# Nanobody substitutions against a UspA domain protein

The target is a UspA domain-containing protein from Bacteria division TA06, possibly a single domain of it: MTILLALSTTRESKHGVEYALSRAAEADAELVSLFVVDRNIAASLFGQLMDAGFVGEKVGRDLEGTILKDYAARGRRRLEAIASAAGERGIRLRTELVEGNFAEETLRTMEEVGADLIILMRAERSQLSRLLFGSAVNQVRELAICPVEIVEES

The starting binder is a nanobody (VHH) of 122 residues: QVQLQESGGGLVQPGGSLTLSCAASGYTDNTTFIGWFRQAPGKENEGVAAISLETNIPTYADSVKGRFTISRDNAKDTVYLRMNSLKPEDTAIYYCASVDFDEDIGRINYYWGQGTQVTVSS

The predicted pose of the binder on its target:
């Protein structure tokens, strides 16, 4: 049995990682932990900083690079913490860090590893944000060929 | 919630130096950057410098590169802007700001301090 845990820069919780580890232990499953550095989200942040005048016209290229480095650094640190916790529990773990669209990379990895379960974390923001924009979580739920469990941040 | 308080502004002669401080508290997991904006009389706000909370990598506006340095003191939750070689065009109200990014809706939220005046004149 293979469990896929998919993460991004703003979708994490200590409870969610512990849930995924417990789920893998209970099922005697391999845990595949995927962190997605989402270029569209990074581009959105960059564009909004430019539009708001936070950065000058010529500083923008340096800032975009900084955003991508930040996301990648956060991703590596998070995957290392999960690997340490998995090792303490004797859970077989693989980690992947990729750049791409969160939902697309999650679904691609699901097929690639033959995931039997996807675990996602949802950052609770506001009822309006969940209603207006949907989320990559909803896209994964609609298109996944295996069960999807969502762990809420609390 | 994020709370920001600037200090260290004042009057300085051209070519002089000044260091601004931003005491910051209440960062969230969504807070990605903290930095400085400035608003000169009759002009729009412009970004001056920012520092990543994750990597401490600084970013600078072209107009201040080589003259200004942003840094953090994690033990004091304080962000500094060291300003050297000040010019009259650096005269502005300087605001500390934090940038939160809501990934689910793709929107930035800003939290602002009250500002501190920097005046560069002979």
């Amino acid at each position: 049995m293979t469990i896929l845990l998919a993460l991004s820069t703003t979708r994490e919780s200590k409870h969610g990682v512990e849930y995924a580890l417990s789920r893998a232990a209970e099922a005697d499953a391999e845990l595949v932990s995927l962190f997605v550095v989402d270029r569209n989200i990074a581009a959105s942040l960059f564009g909004q900083l430019m539009d708001a005048g936070f950065v000058g016209e010529k500083v923008g290229r340096d800032l975009e690079g900084t955003i991508l480095k930040d996301y990648a650094a956060r991703g590596r640190r998070r995957l290392e913490a999960i690997a340490s916790a998995a090792g303490e529990r004797g859970i077989r773990l693989r980690t992947e860090l990729v750049e791409g669209n969160f939902a697309e990379e999650t679904l691609r990895t699901m097929e690639e590893v033959g995931a039997d379960l996807i675990i996602l974390m949802r950052a609770e923001r506001s009822q309006l944000s969940r209603l207006l924009f949907g989320s990559a979580v909803n896209q994964v739920r609609e298109l996944a060929i295996c069960p999807v469990e969502i762990v809420e941040e609390s | 919630q994020v709370q920001l308080q600037e200090s260290g502004g004042g009057l300085v002669q051209p070519g002089g130096s000044l260091t601004l401080s931003c005491a910051a508290s209440g960062y969230t997991d969504n807070t990605t950057f903290i930095g400085w904006f400035r608003q000169a009389p009759g002009k729009e706000n412009e970004g001056v410098a920012a520092i990543s909370l994750e990597t401490n990598i600084p970013t600078y506006a072209d107009s201040v590169k080589g003259r200004f340095t942003i840094s953090r003191d994690n033990a004091k939750d304080t962000v500094y802007l060291r300003m050297n070689s000040l010019k009259p065009e650096d005269t502005a109200i300087y605001y500390c700001a934090s940038v939160d990014f809501d990934e689910d809706i793709g929107r930035i939220n800003y939290y602002w301090g009250q500002g501190t005046q920097v005046t560069v004149s002979s």

The site on the target is mostly helical. It includes hydrophobic residues (I41, L45, L49, L63, I67, Y71), polar and charged ones (S44, Q48, T66, D70, R74, R77), and loops around T10 and F54.

All structures and binding outcomes here are computer predictions rather than measurements. Both chains are numbered sequentially, so nanobody positions do not follow an antibody numbering scheme. Substitutions are always in the binder, and each candidate is built from the best design so far and compared with it. At first this is the starting nanobody, which the model cannot place on the target with confidence.

## 1. F33Y

F33Y in CDR1 is predicted to be harmless, but brings no gain. It adds a hydroxyl to the aromatic ring, giving it a way to form hydrogen bonds. Neither version has a reliable position on the target, so there are no contacts to compare, and F33 stays.

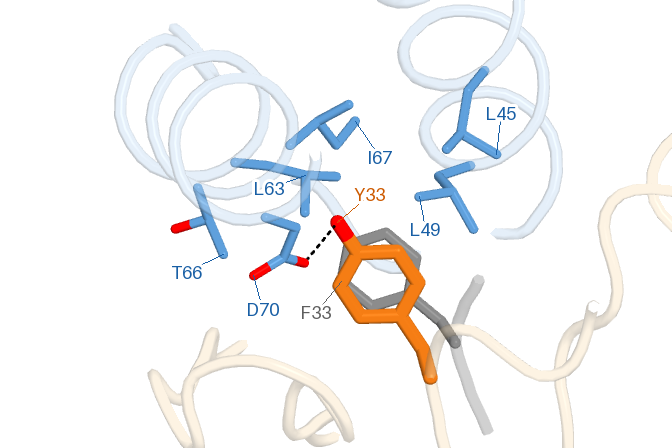
F33Y near target L45, L49, L63 and I67, with the old side chain in gray, the new one in orange and target residues in blue. The close-ups each come from a single predicted structure, whose polar contacts are dashed; only those that persist from model to model count as bonds in the text.

## 2. I108Q

With I108Q in CDR3, the candidate scores below the best design so far. A branched hydrocarbon becomes a flexible, polar amide. The binding geometry is uncertain before and after, so the drop cannot be traced to a contact. I108 is kept.

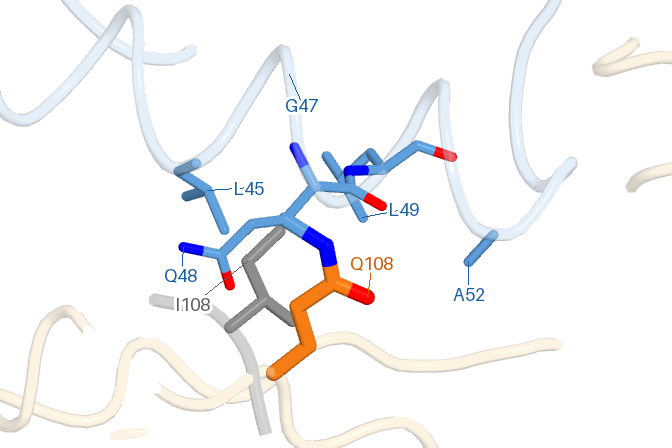
I108Q with target L45, Q48, L49 and A52.

## 3. F33P+E54L

The predicted effect of F33P+E54L is negative. Proline removes a ring and a backbone NH from CDR1, while leucine removes a negative charge from CDR2. Either could be responsible, and the model offers no dependable complex to decide between them. Both are dropped.

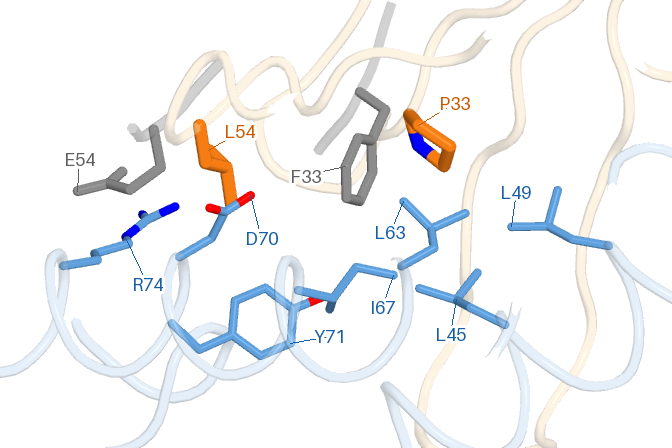
F33P+E54L with target L45, L49, I67, D70, Y71 and R74.

## 4. T55D

T55D in CDR2 is expected to give a weaker binder. It replaces a small, neutral side chain with an acid. The nanobody's placement remains unresolved, leaving the cause unknown, and T55 is retained.

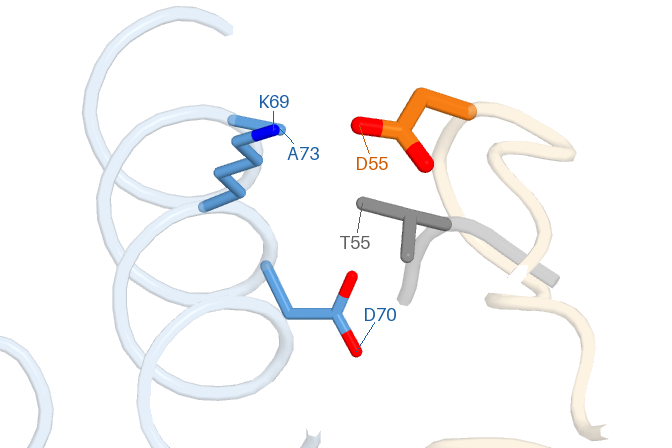
T55D with target K69, D70 and A73.

## 5. I108S

The I108S candidate scores level with the best design so far and is not adopted. Serine is polar like glutamine, though smaller, so polarity alone does not seem to explain the earlier drop at this CDR3 position. There is still no trustworthy interface to inspect.

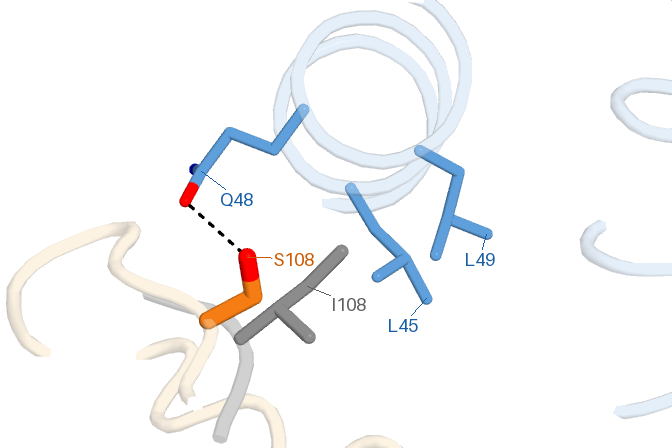
I108S with target L45, Q48 and L49.

## 6. A50R+E54Y

Together, A50R+E54Y are predicted to be harmful. Both enlarge CDR2 side chains, and they add a positive charge while removing a negative one. This is the second unfavorable pair to replace E54, but neither isolates that change or yields a credible complex. The starting design stands.

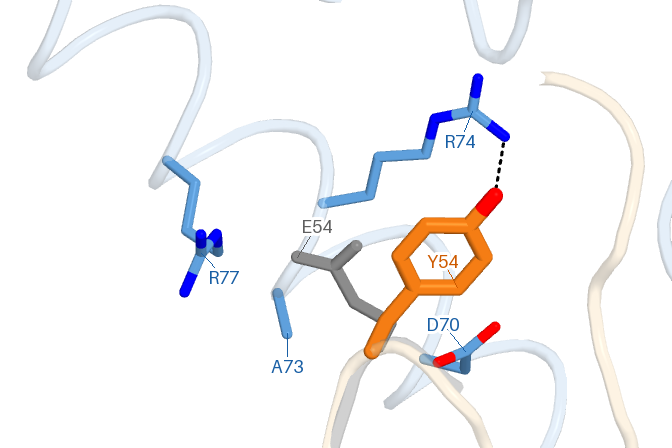
E54Y, one of the two substitutions, with target D70, A73, R74 and R77.

## 7. I57Y

I57Y makes no appreciable difference to predicted binding. A large aromatic side chain at this CDR2 position leaves the nanobody's placement as uncertain as isoleucine does. It is not carried forward.

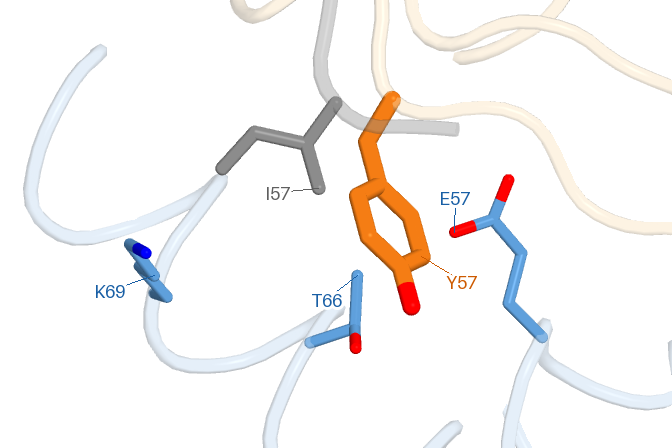
I57Y with target E57, T66 and K69.

## 8. G106I

The predicted effect of G106I is neutral. Isoleucine adds hydrophobic bulk to CDR3 and restricts a backbone that glycine leaves flexible. That does not settle the nanobody into a defined position, and the substitution is set aside.

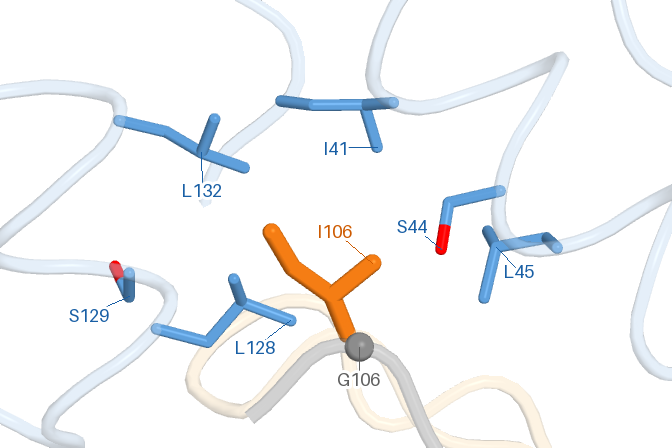
G106I, with the old binder overlaid on the new pose, near target I41, S44, L45 and L128.

## 9. D29N

D29N in CDR1 scores about the same as the best design so far. The model now shows a contact, a hydrogen bond from the backbone of N29 to target R74. Such a bond does not call for asparagine in particular, and it brings no predicted gain, so D29 remains.

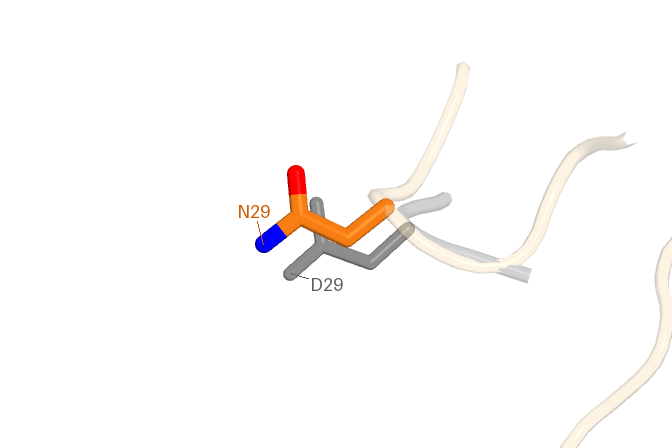
D29N, with the old binder overlaid on the new pose and no target residue close enough to be drawn.

## 10. G106E

G106E is predicted to be helpful, and this candidate becomes the best design so far. The glycine version has no reliable placement, whereas E106 in CDR3 lies against target I41 and S44. It forms a hydrogen bond to S44 and, through its backbone, another to target Q48.

Glutamate offers a short hydrocarbon stretch for packing and a polar tip that can pair with a hydroxyl. Since isoleucine at this position brings no gain, that combination probably matters more than simply replacing glycine with something larger.

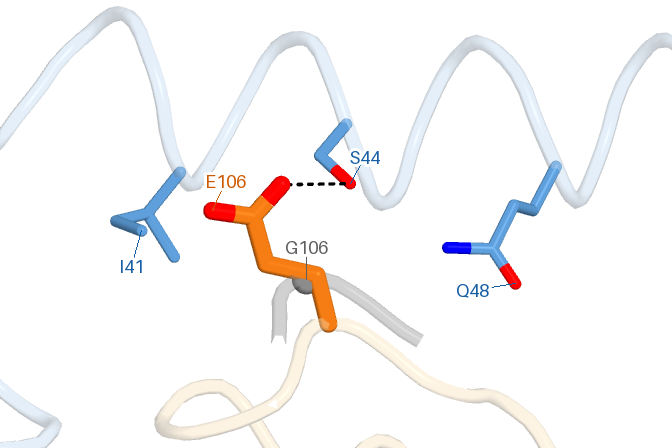
G106E with target I41, S44 and Q48.

## 11. A50K+E103W

The candidate with A50K+E103W is expected to be a weaker binder. In CDR2, A50 touches target F54, and lysine reaches L63 as well. In CDR3, E103 rests on target T10 and I41 and forms a salt bridge with R74. Tryptophan gives up that bridge while extending the packing to target L45, I67, Y71 and R74.

Elsewhere, binder D29 and T31 gain backbone hydrogen bonds to target R74, and binder F101 meets L49. However, binder F33 leaves target L49 and L63, and binder T55 loses its hydrogen bond to D70.

The lost salt bridge could be the cost, as could placing a lysine against hydrophobic residues. The two substitutions cannot be separated, and neither is kept.

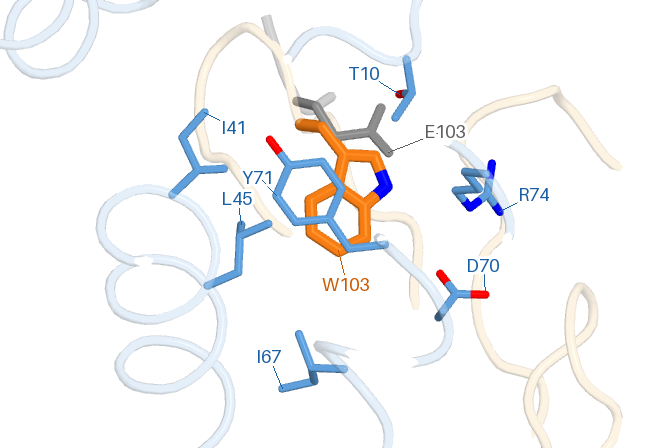
E103W, with the old binder overlaid on the new pose, near target T10, I41, L45, Y71 and R74.

## 12. T32W

T32W in CDR1 scores far above the best design so far and takes its place. Threonine only grazes target L45, while tryptophan packs against L45, D70, Y71 and R74. Its broad ring suits a surface made of a leucine, a tyrosine and the long side chain of an arginine, and probably fills space that threonine leaves empty.

The surrounding contacts shift too. Binder T31 gains a backbone hydrogen bond to target R74, binder T59 bonds to target T66, and framework D62 touches target V59. Binder F33 loses target L63, and binder E54 and T55 lose their contacts with target D70. As the only substitution, T32W accounts for the net gain.

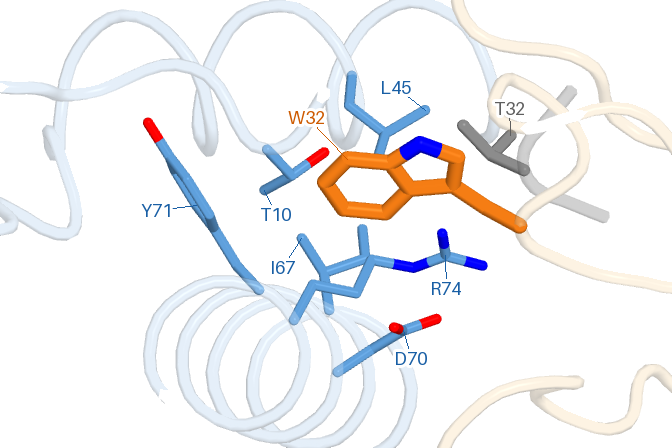
T32W with target T10, L45, D70, Y71 and R74.

## 13. I57T+Y110F

For I57T+Y110F, the predicted effect is positive, and both are carried forward. In CDR2, I57 touches target T66 and K69, while the smaller threonine touches only T66. Binder T55 takes over the contact with K69, and binder E54 gains a backbone hydrogen bond to target D70. Framework D62 no longer packs against target V59.

In CDR3, F110 sits on target L49 and A52, just as tyrosine does. Removing the hydroxyl may suit this nonpolar patch, and the smaller residue at 57 may let CDR2 settle more closely. Neither substitution is tested alone, so the credit belongs to the pair.

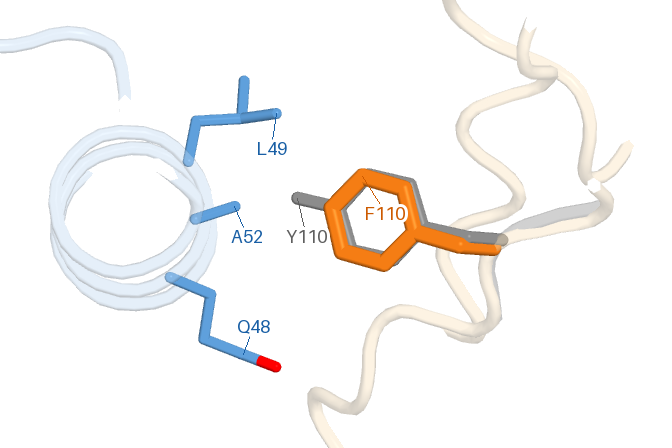
Y110F, one of the two substitutions, with target Q48, L49 and A52.

## 14. S52I

S52I in CDR2 is predicted to be very harmful. Serine sits against target D70 and forms a hydrogen bond with it. Isoleucine touches more of the helix, at T66, I67 and D70, but cannot make that bond. It probably crowds the carboxylate while depriving it of a polar partner.

Binder F33, A50 and E54 pick up packing with target L63, F54 and D70, respectively. Meanwhile, binder F33, F37 and T55 lose target T66, A52 and K69. The added packing does not make up for the losses, and S52 stays.

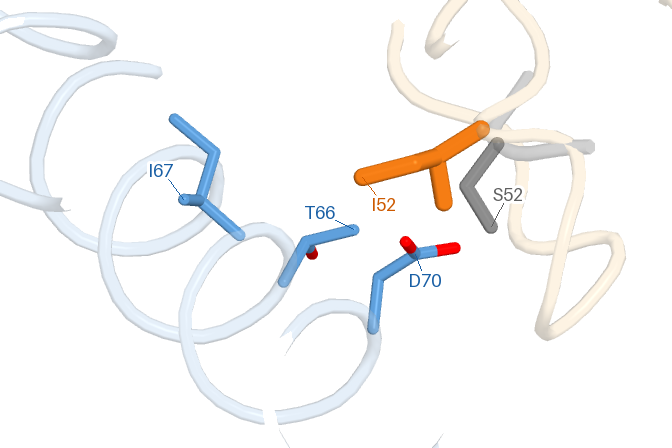
S52I with target T66, I67 and D70.

## 15. I108Y

With I108Y, the candidate scores far below the best design so far and is discarded. I108 in CDR3 packs against target L45, Q48 and L49, and its backbone bonds to Q48. Tyrosine keeps all of these except the contact with L49.

Nearby, binder F101 loses target L45, and binder E106 loses both its packing and its backbone hydrogen bond with target S44. New contacts from binder A50 to target F54 and from binder E103 to the backbone of target R11 do not compensate.

The ring probably fits poorly and displaces the loop. Glutamine is also unfavorable here and the small serine is neutral, which is consistent with limited room, although both are tested before the nanobody has a defined placement.

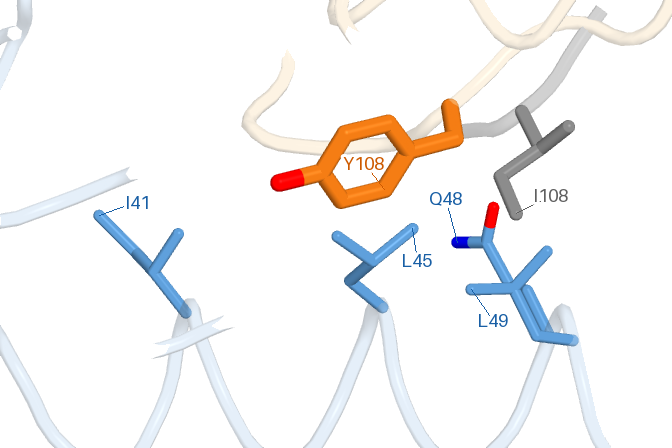
I108Y with target I41, L45, Q48 and L49.

## The final design

The best design overall is candidate 13, which carries T32W+I57T+G106E+Y110F. It scores far above the starting nanobody, and its interface is predicted with confidence.

Its sequence is: QVQLQESGGGLVQPGGSLTLSCAASGYTDNTWFIGWFRQAPGKENEGVAAISLETNTPTYADSVKGRFTISRDNAKDTVYLRMNSLKPEDTAIYYCASVDFDEDIERINFYWGQGTQVTVSS

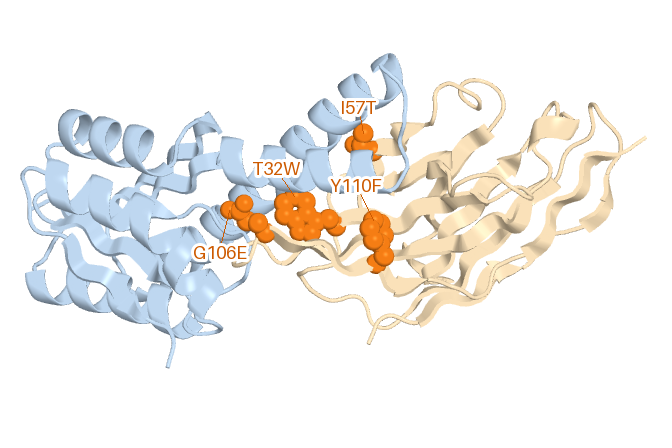
The final complex, with the target in pale blue, the binder in pale orange and the side chains that differ from the start as orange spheres.

## What this target wants from a binder

The predictions favor a hydrophobic center with polar contacts around it. The clearest gain comes from a large aromatic at binder position 32, where tryptophan finally rests against target T10, L45, Y71 and R74. Binder F33, V99, F101, I108 and F110 cover the neighboring surface around target L45 and L49, and framework F37 meets target A52 and F54. Position 108 is best served by the branched aliphatic isoleucine.

Among the polar positions, the model prefers a small hydrogen-bonding side chain at binder 52, facing target D70, and glutamate at binder 106, beside target I41 and S44. In the final complex, E106 bonds to target S44 and Q48 through its backbone, so the role of its carboxylate is less certain. T57 and F110 are favored as a pair. Salt bridges join binder E54, D104 and K65 to target R77, R11 and D62, respectively, and binder E103 bonds to target T10, though none of these contacts is tested alone.

The predictions argue most strongly against isoleucine at binder 52 and tyrosine at 108. They also disfavor the pairs that put a long basic residue at 50 or replace E54 or E103, along with T55D and I108Q. Extra bulk is expected to help where it fills open space, but not where it costs a polar partner or disturbs a loop that already fits.